Interviewer: The target is an HK97 gp10 family phage protein: MKTRKTPDRISEIVAEMHSITEFAEGSISSSSNSYTVKDGTRRKAKPHWKFQSLGARGERKYTNVPESLVPSVRRLIANGRRYRKLEKEYARLVTEESLAALKKTTGEG

The starting nanobody, numbered sequentially along its chain, is: EVQLVESGGGLVQPGGSLRLSCAASGVTFSIELVGWFRQAPGKGREFVATHARSRYGDRTNYADSVKGRFTISRDNAGNSVYLQMNSLRAEDTAVYYCLFIEKDPDDPYDTDSYWGQGTQVTVSS

Backbone model:
Amino acid sequence: MKTRKTPDRISEIVAEMHSITEFAEGSISSSSNSYTVKDGTRRKAKPHWKFQSLGARGERKYTNVPESLVPSVRRLIANGRRYRKLEKEYARLVTEESLAALKKTTGEG
Amino acid sequence: EVQLVESGGGLVQPGGSLRLSCAASGVTFSIELVGWFRQAPGKGREFVATHARSRYGDRTNYADSVKGRFTISRDNAGNSVYLQMNSLRAEDTAVYYCLFIEKDPDDPYDTDSYWGQGTQVTVSS
């Protein structure tokens, strides 16, 4: 009596959003500076990685990310994108269901 | 393939208690989330409680209508989930479904949802 996917999409979205227990909303980027050594050769410094997000008042926030953690932060960002997609679909589907329910209550019972 | 066995439903008076159980077998990957949903006659399936595992500790969520009365728990192995329902009310009458979400660690967008067949809870004087 089990199914892998059910037609009750709203309930599955709730469950899927609850299963995403770690994520980050933001982006990750790198930068490096160029410098000149004694023999005139230009070189690039080791990249500096930063995670960028928005604070509660819309200000940009930056957090340094050690290079060893970059893959983990990228996974958190991917989870955040999945969460955001689920949240938008949830809002759309609940809106449709709520309006349909109002039509039933305005109809003759 | 995951198979679920539910138990613990029945008839109870208002103010009474019931404990629902759901056990999974055939789990291939880790179970990321377990939960309970319910469906009253003529209504859609509604969220009741979920328990999700994370590396920062477990996370529980409850519908506002059951907070303080219902408690979700999970055995240490993670293949069984329970719902302790206290202070039951007539509006808790519904078919209760357990849910397990198995996640493939190689694909963060591919989850498999497994639903139980449902167990009836009836709260009536």

Designer: Every structure and binding outcome here is a computed prediction, not a measurement.

Interviewer: Does Thr50Tyr/Ser113Tyr push the binder's affinity up or down?

Designer: Neither direction, the prediction suggests. Tyr50 keeps threonine's hydrogen bond and packing with target His18. Position 113 trades a backbone hydrogen bond with target Arg4 for packing on Glu12 and Glu16 and a hydrogen bond to Glu16. The pose shifts, and binder Lys103 gains a salt bridge while several framework contacts disappear, so gains may offset losses. The starting design remains the running best.

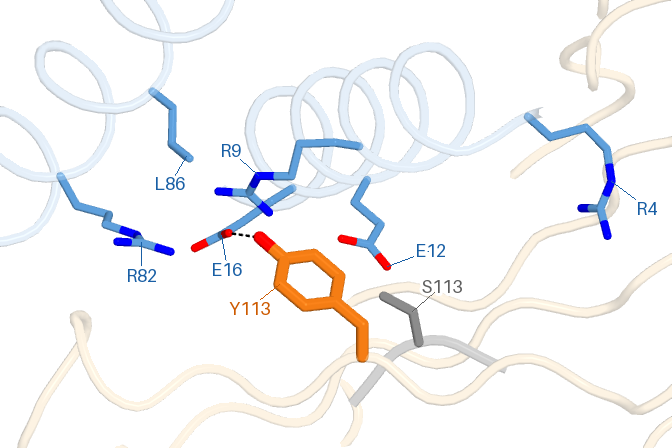
Ser113Tyr near target Arg4, Glu12 and Glu16, with the old side chain gray, the new one orange and target residues blue. In every panel, a dashed line is a polar contact in that particular model; only those that persist from model to model count as bonds in the text.

Interviewer: I need a binder at least as good as the running best. Does Leu33Phe/Arg59Gly/Ile101Lys clear that bar?

Designer: No, it is predicted to fall short. Binder Leu33 and Ile101 normally cover the target helix around Ala15, and Arg59 hydrogen-bonds to the backbone of target Thr21. The variant has no reliable pose, though added bulk or charge beside a small alanine could be unwelcome.

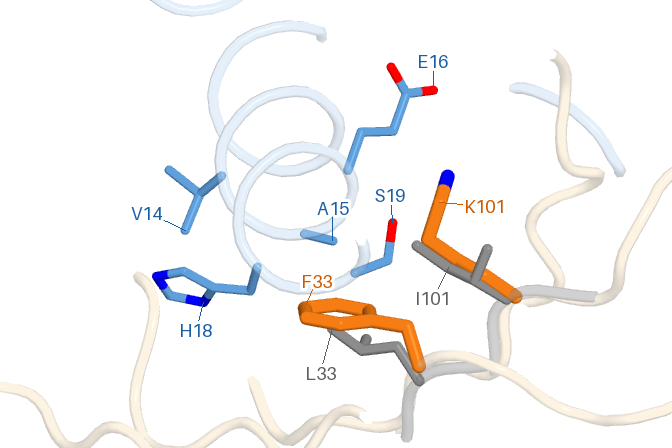
Leu33Phe/Ile101Lys overlaid on the earlier pose, near target Ala15, Glu16 and His18.

Interviewer: Tell me whether Arg55Glu/Arg59Tyr affects binding.

Designer: It seems to: predicted binding weakens. Arg55, in CDR2, forms a salt bridge with target Glu22, which glutamate would probably repel. Arg59's hydrogen bond is also at risk. With no dependable pose, I can't divide the blame.

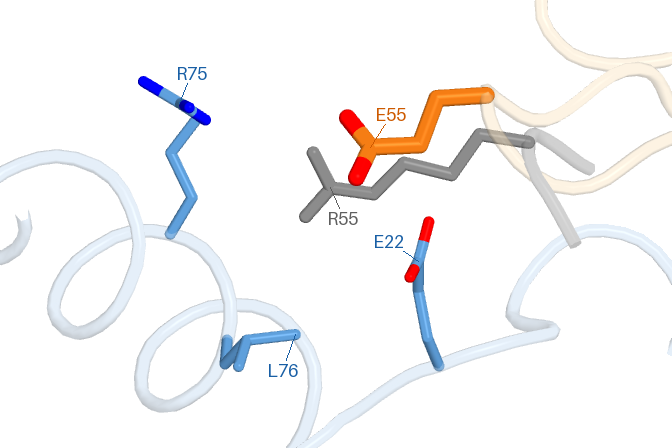
Arg55Glu near target Glu22 and Arg75.

Interviewer: True or false: Tyr56Asn/Ser113Asp makes a weaker binder.

Designer: True, as modelled. Binder Tyr56 only grazes target Glu22, while Ser113 bonds to target Arg4 through its backbone. The new pose is uncertain, but aspartate would bring negative charge near target Glu12 and Glu16.

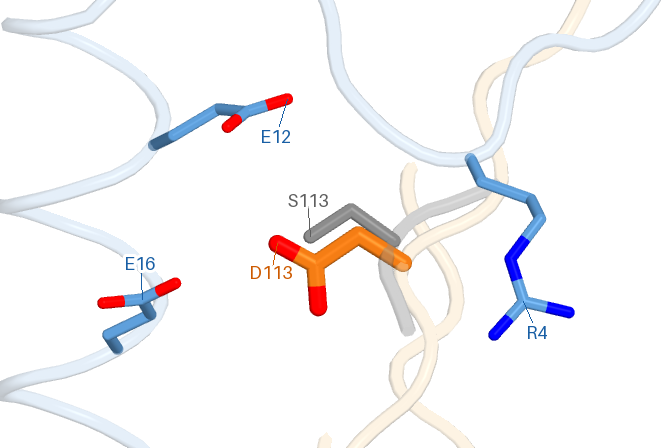
Ser113Asp overlaid on the earlier pose, near target Arg4, Glu12 and Glu16.

Interviewer: Any binding benefit from Leu33Tyr/Ser54Ala/Arg55Asp?

Designer: None; it's a predicted liability, with no convincing pose. Tyrosine may crowd the spot Leu33 fills against target Ala15, His18 and Ser19. Alanine alters a contact with target Thr21, and aspartate again puts an acid opposite target Glu22.

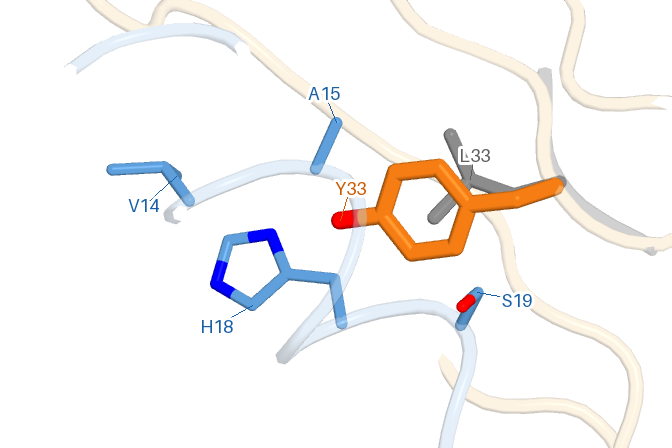
Leu33Tyr overlaid on the earlier pose, near target Ala15, His18 and Ser19.

Interviewer: Which way does Arg53Leu/Arg55Glu/Pro108Tyr move affinity?

Designer: Down, in the prediction. Binder Arg53 and Pro108 merely brush target Thr21 and Arg82, respectively. That makes the charge reversal at 55 my main suspect, although no trustworthy pose emerges to confirm it.

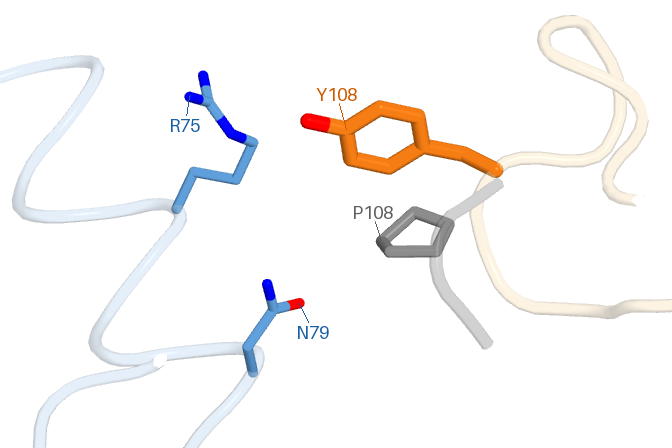
Pro108Tyr overlaid on the earlier pose, near target Arg75 and Asn79.

Interviewer: Does Ser54Gly/Tyr56Leu at least match the running best?

Designer: Yes, it is predicted to surpass it, and both replacements carry forward. The contacts don't explain why: position 54 goes from packing on target Thr21 to skimming it, and Leu56 meets target Glu22 as lightly as tyrosine does. Glycine might let CDR2 bend more comfortably.

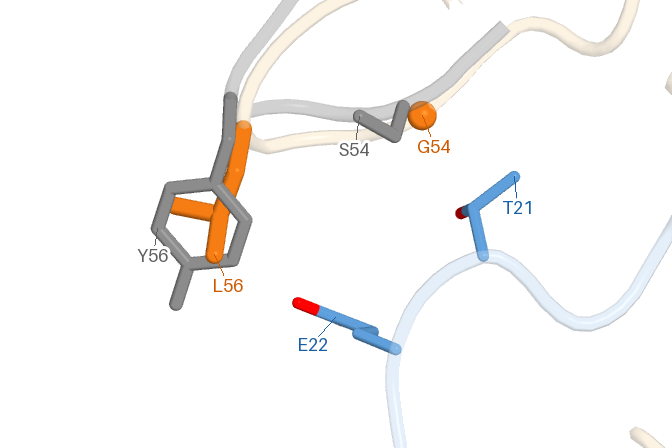
Ser54Gly/Tyr56Leu near target Thr21 and Glu22.

Interviewer: Does Gly54Ser/Ile101Gly affect binding?

Designer: It seems to: modelled binding weakens sharply, and the pose becomes uncertain. Glycine removes the side chain that rests on target Ala15 and Glu16, probably leaving a gap. Restoring serine at 54, beside target Thr21, may also cost something.

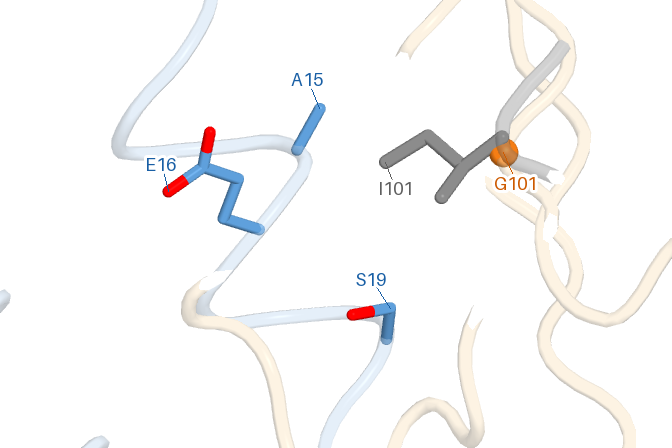
Ile101Gly overlaid on the earlier pose, near target Ala15, Glu16 and Ser19.

Interviewer: True or false: Gly54Ser/Thr111Val/Ser113Glu weakens binding.

Designer: True, it is predicted to be much weaker. In the running best, Thr111 lightly touches target Arg82, and Ser113 now just reaches target Glu12. Glutamate there could be repelled, but the pose is unreliable and the return of Ser54 is another suspect.

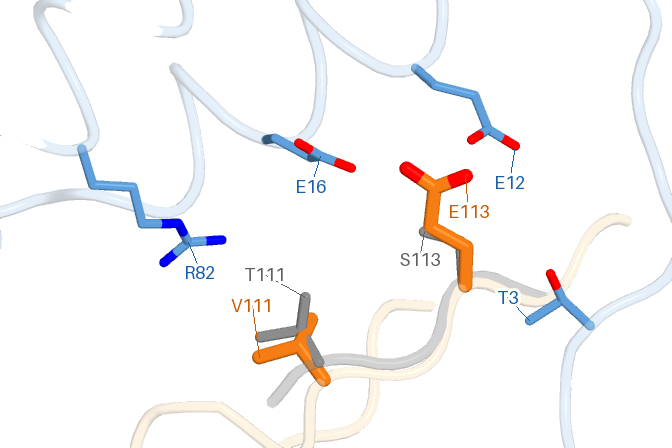
Thr111Val/Ser113Glu overlaid on the earlier pose, near target Glu12, Glu16 and Arg82.

Interviewer: Any benefit from Glu32Ile/Thr111Val?

Designer: Yes, a predicted benefit, and this becomes the running best. In CDR1, Ile32 packs on target Ser19, which glutamate hardly reaches. In CDR3, Val111 settles against target Glu16, in place of threonine's faint contact with Arg82. Both nonpolar side chains plausibly add buried surface, so valine alone is unlikely to explain the previous step's loss.

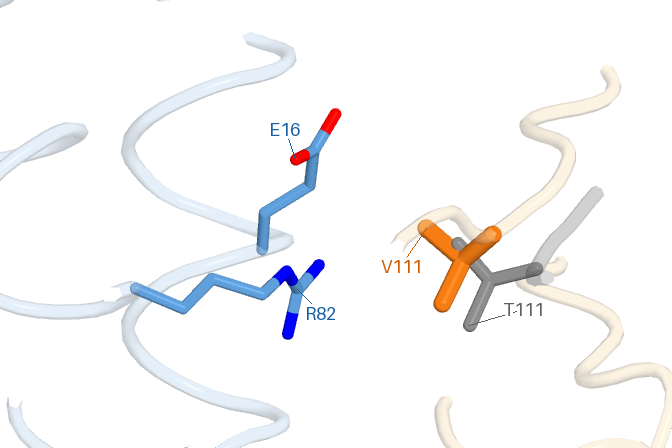
Thr111Val near target Glu16 and Arg82.

Interviewer: Up or down with Leu99Pro/Ile101Leu/Tyr109Phe?

Designer: Far down, by prediction, with no settled pose. Binder Leu99 and Tyr109 have only glancing contacts, with target Ala15 and Arg82 respectively. Proline could distort the base of CDR3, though, and leucine's different branching may spoil Ile101's fit on target Ala15 and Glu16.

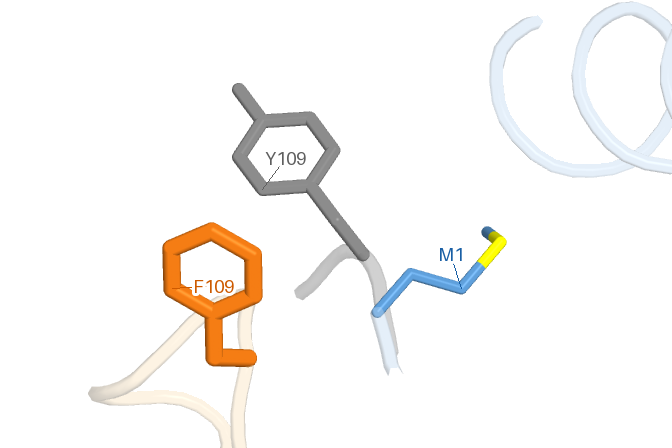
Tyr109Phe overlaid on the earlier pose, near target Met1.

Interviewer: Does Leu56Thr/Val111Ile/Ser113Asp keep up with the running best?

Designer: No, it is predicted to fall far short. Ser113 now packs on target Glu12, so aspartate would set like charges together. Isoleucine may also overfill Val111's place on target Glu16, and threonine alters a light contact with target Glu22. Without a credible pose, these remain guesses.

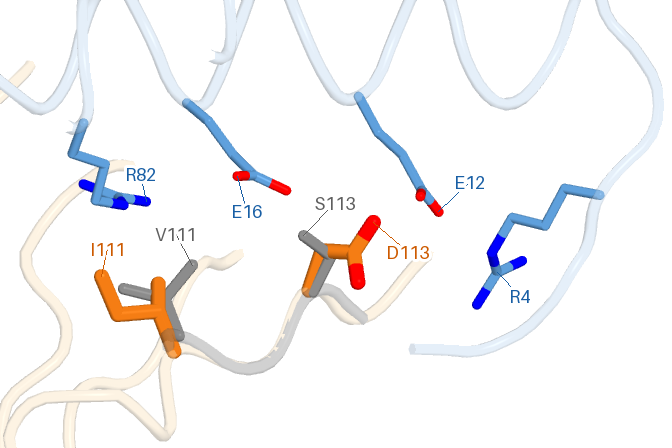
Val111Ile/Ser113Asp overlaid on the earlier pose, near target Glu12 and Glu16.

Interviewer: Tell me whether Ala52Thr/Val111Asn changes binding.

Designer: It appears to: computed binding weakens. Thr52 improves on alanine's faint contacts, hydrogen-bonding to the backbone of target His18 and packing on Ser19 and Thr21. But Asn111 gives up valine's packing on target Glu16, and binder Leu33, Arg55 and Ile101 each lose a packing contact. The extra hydrogen bond seemingly can't make up for that.

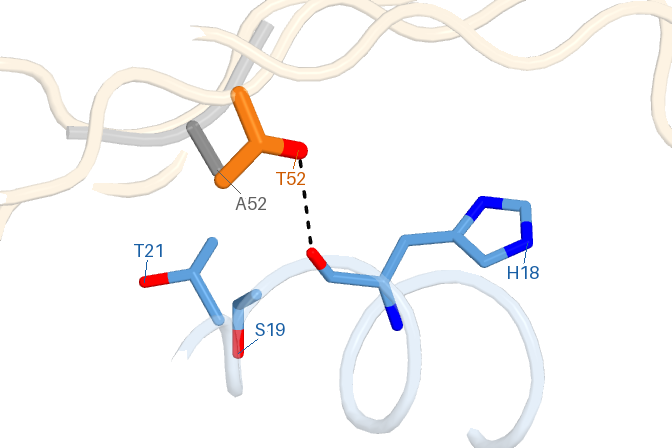
Ala52Thr near target His18, Ser19 and Thr21.

Interviewer: True or false: Ile32Val/Arg55Asp gives a weaker binder.

Designer: True, according to the prediction. The shorter Val32 scarcely reaches target Ser19. Asp55 swaps the salt bridge with target Glu22 for a backbone hydrogen bond, leaving two negative charges close together. New contacts from binder Leu56 and Leu99 apparently don't compensate.

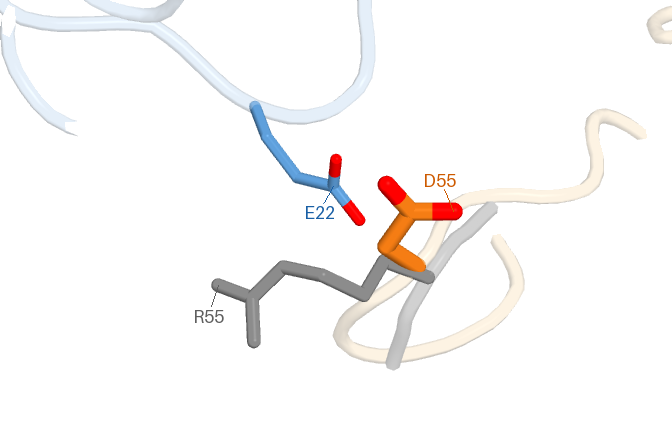
Arg55Asp near target Glu22.

Interviewer: Any benefit from Leu33Met/Ile101Glu?

Designer: None; it's predicted to be a large liability, and the pose is unresolved. Both original side chains pack on target Ala15. Flexible methionine may fit less snugly, while glutamate would put a charge on that nonpolar patch, next to target Glu16.

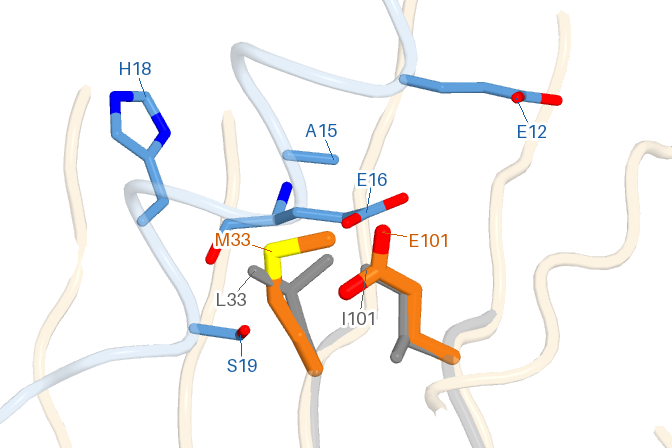
Leu33Met/Ile101Glu overlaid on the earlier pose, near target Ala15, Glu16 and His18.

Interviewer: Does Leu33Ile/Ala52Asp/Ile101Met raise or lower affinity?

Designer: It lowers predicted affinity greatly, leaving no clear pose. Positions 33 and 101 stay hydrophobic, so their exact shape against target Ala15 may matter. Alternatively, Asp52 may bury a charge where alanine sits close to target His18, Ser19 and Thr21.

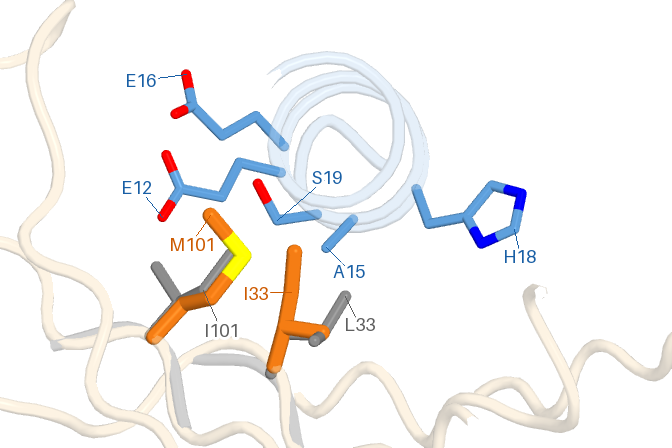
Leu33Ile/Ile101Met overlaid on the earlier pose, near target Ala15, His18 and Ser19.

Interviewer: Does Ser30Arg/Gly57Arg/Ser113Phe reach the level of the running best?

Designer: Yes, it is predicted to surpass it, and all three carry forward. Phe113 extends serine's packing on target Glu12 to Glu16, presumably along their carbon stems. Arg57 gains a backbone hydrogen bond to target Thr21, where glycine has no lasting contact, and position 30 has none before or after. The gain comes even though binder Ile101 leaves target Glu16 and Arg55 trades its Glu22 salt bridge for a backbone hydrogen bond near target Arg75. No single replacement can take the credit.

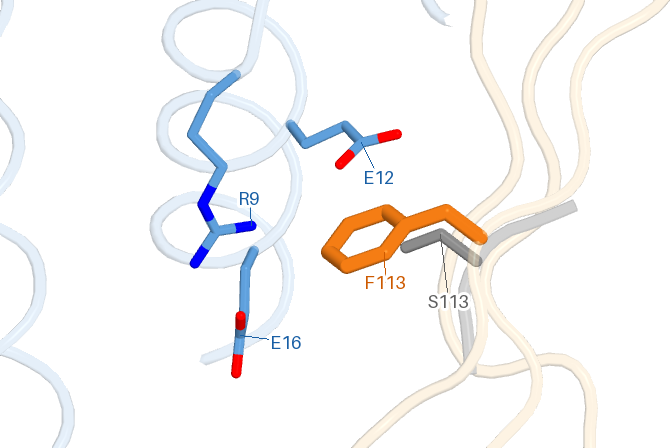
Ser113Phe near target Arg9, Glu12 and Glu16.

Interviewer: Which design is best overall?

Designer: That one, carrying Ser30Arg/Glu32Ile/Ser54Gly/Tyr56Leu/Gly57Arg/Thr111Val/Ser113Phe. It is predicted to bind far better than the start, with moderate confidence in its interface. Its sequence is: EVQLVESGGGLVQPGGSLRLSCAASGVTFRIILVGWFRQAPGKGREFVATHARGRLRDRTNYADSVKGRFTISRDNAGNSVYLQMNSLRAEDTAVYYCLFIEKDPDDPYDVDFYWGQGTQVTVSS

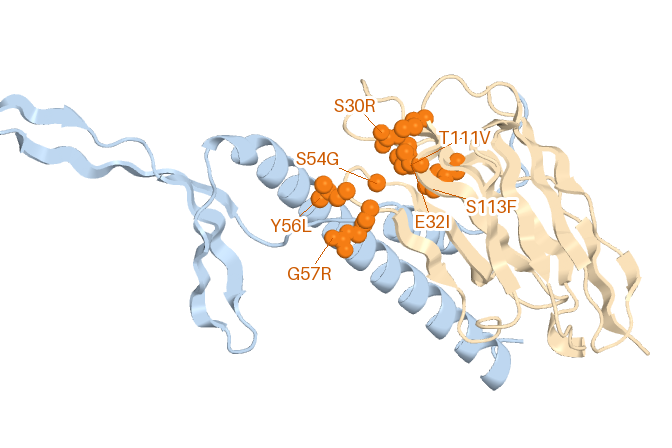
The final complex, with the target pale blue, the binder pale orange and side chains that differ from the start as orange spheres.

Interviewer: What does this target want from a binder?

Designer: The predictions favor nonpolar cover along the target helix from Ser11 to Ser19. Binder Leu33 and Ile101 sit on Ala15, and every variant changing either fares worse, though always alongside other replacements. Ile32 covers Ser19, Val111 covers Glu16, and Phe113 spans Glu12 and Glu16. An aromatic at 113 is no guarantee, since the variant with tyrosine there only breaks even.

Framework residues Phe37, Arg45, Phe47, Asn61 and Trp115 hold the same helix, with Trp115 hydrogen-bonding to target Glu12 and CDR2's Thr50 to target His18. At the target loop containing Thr21 and Glu22, the favored CDR2 has glycine at 54, with Arg55, Leu56, Arg57 and Arg59 making hydrogen bonds that involve backbone atoms.

The predictions argue against acids at binder positions 55 and 113, which face target glutamates. At 55, avoiding repulsion may matter more than keeping the salt bridge. They also discourage giving up snug packing along the helix for an extra hydrogen bond.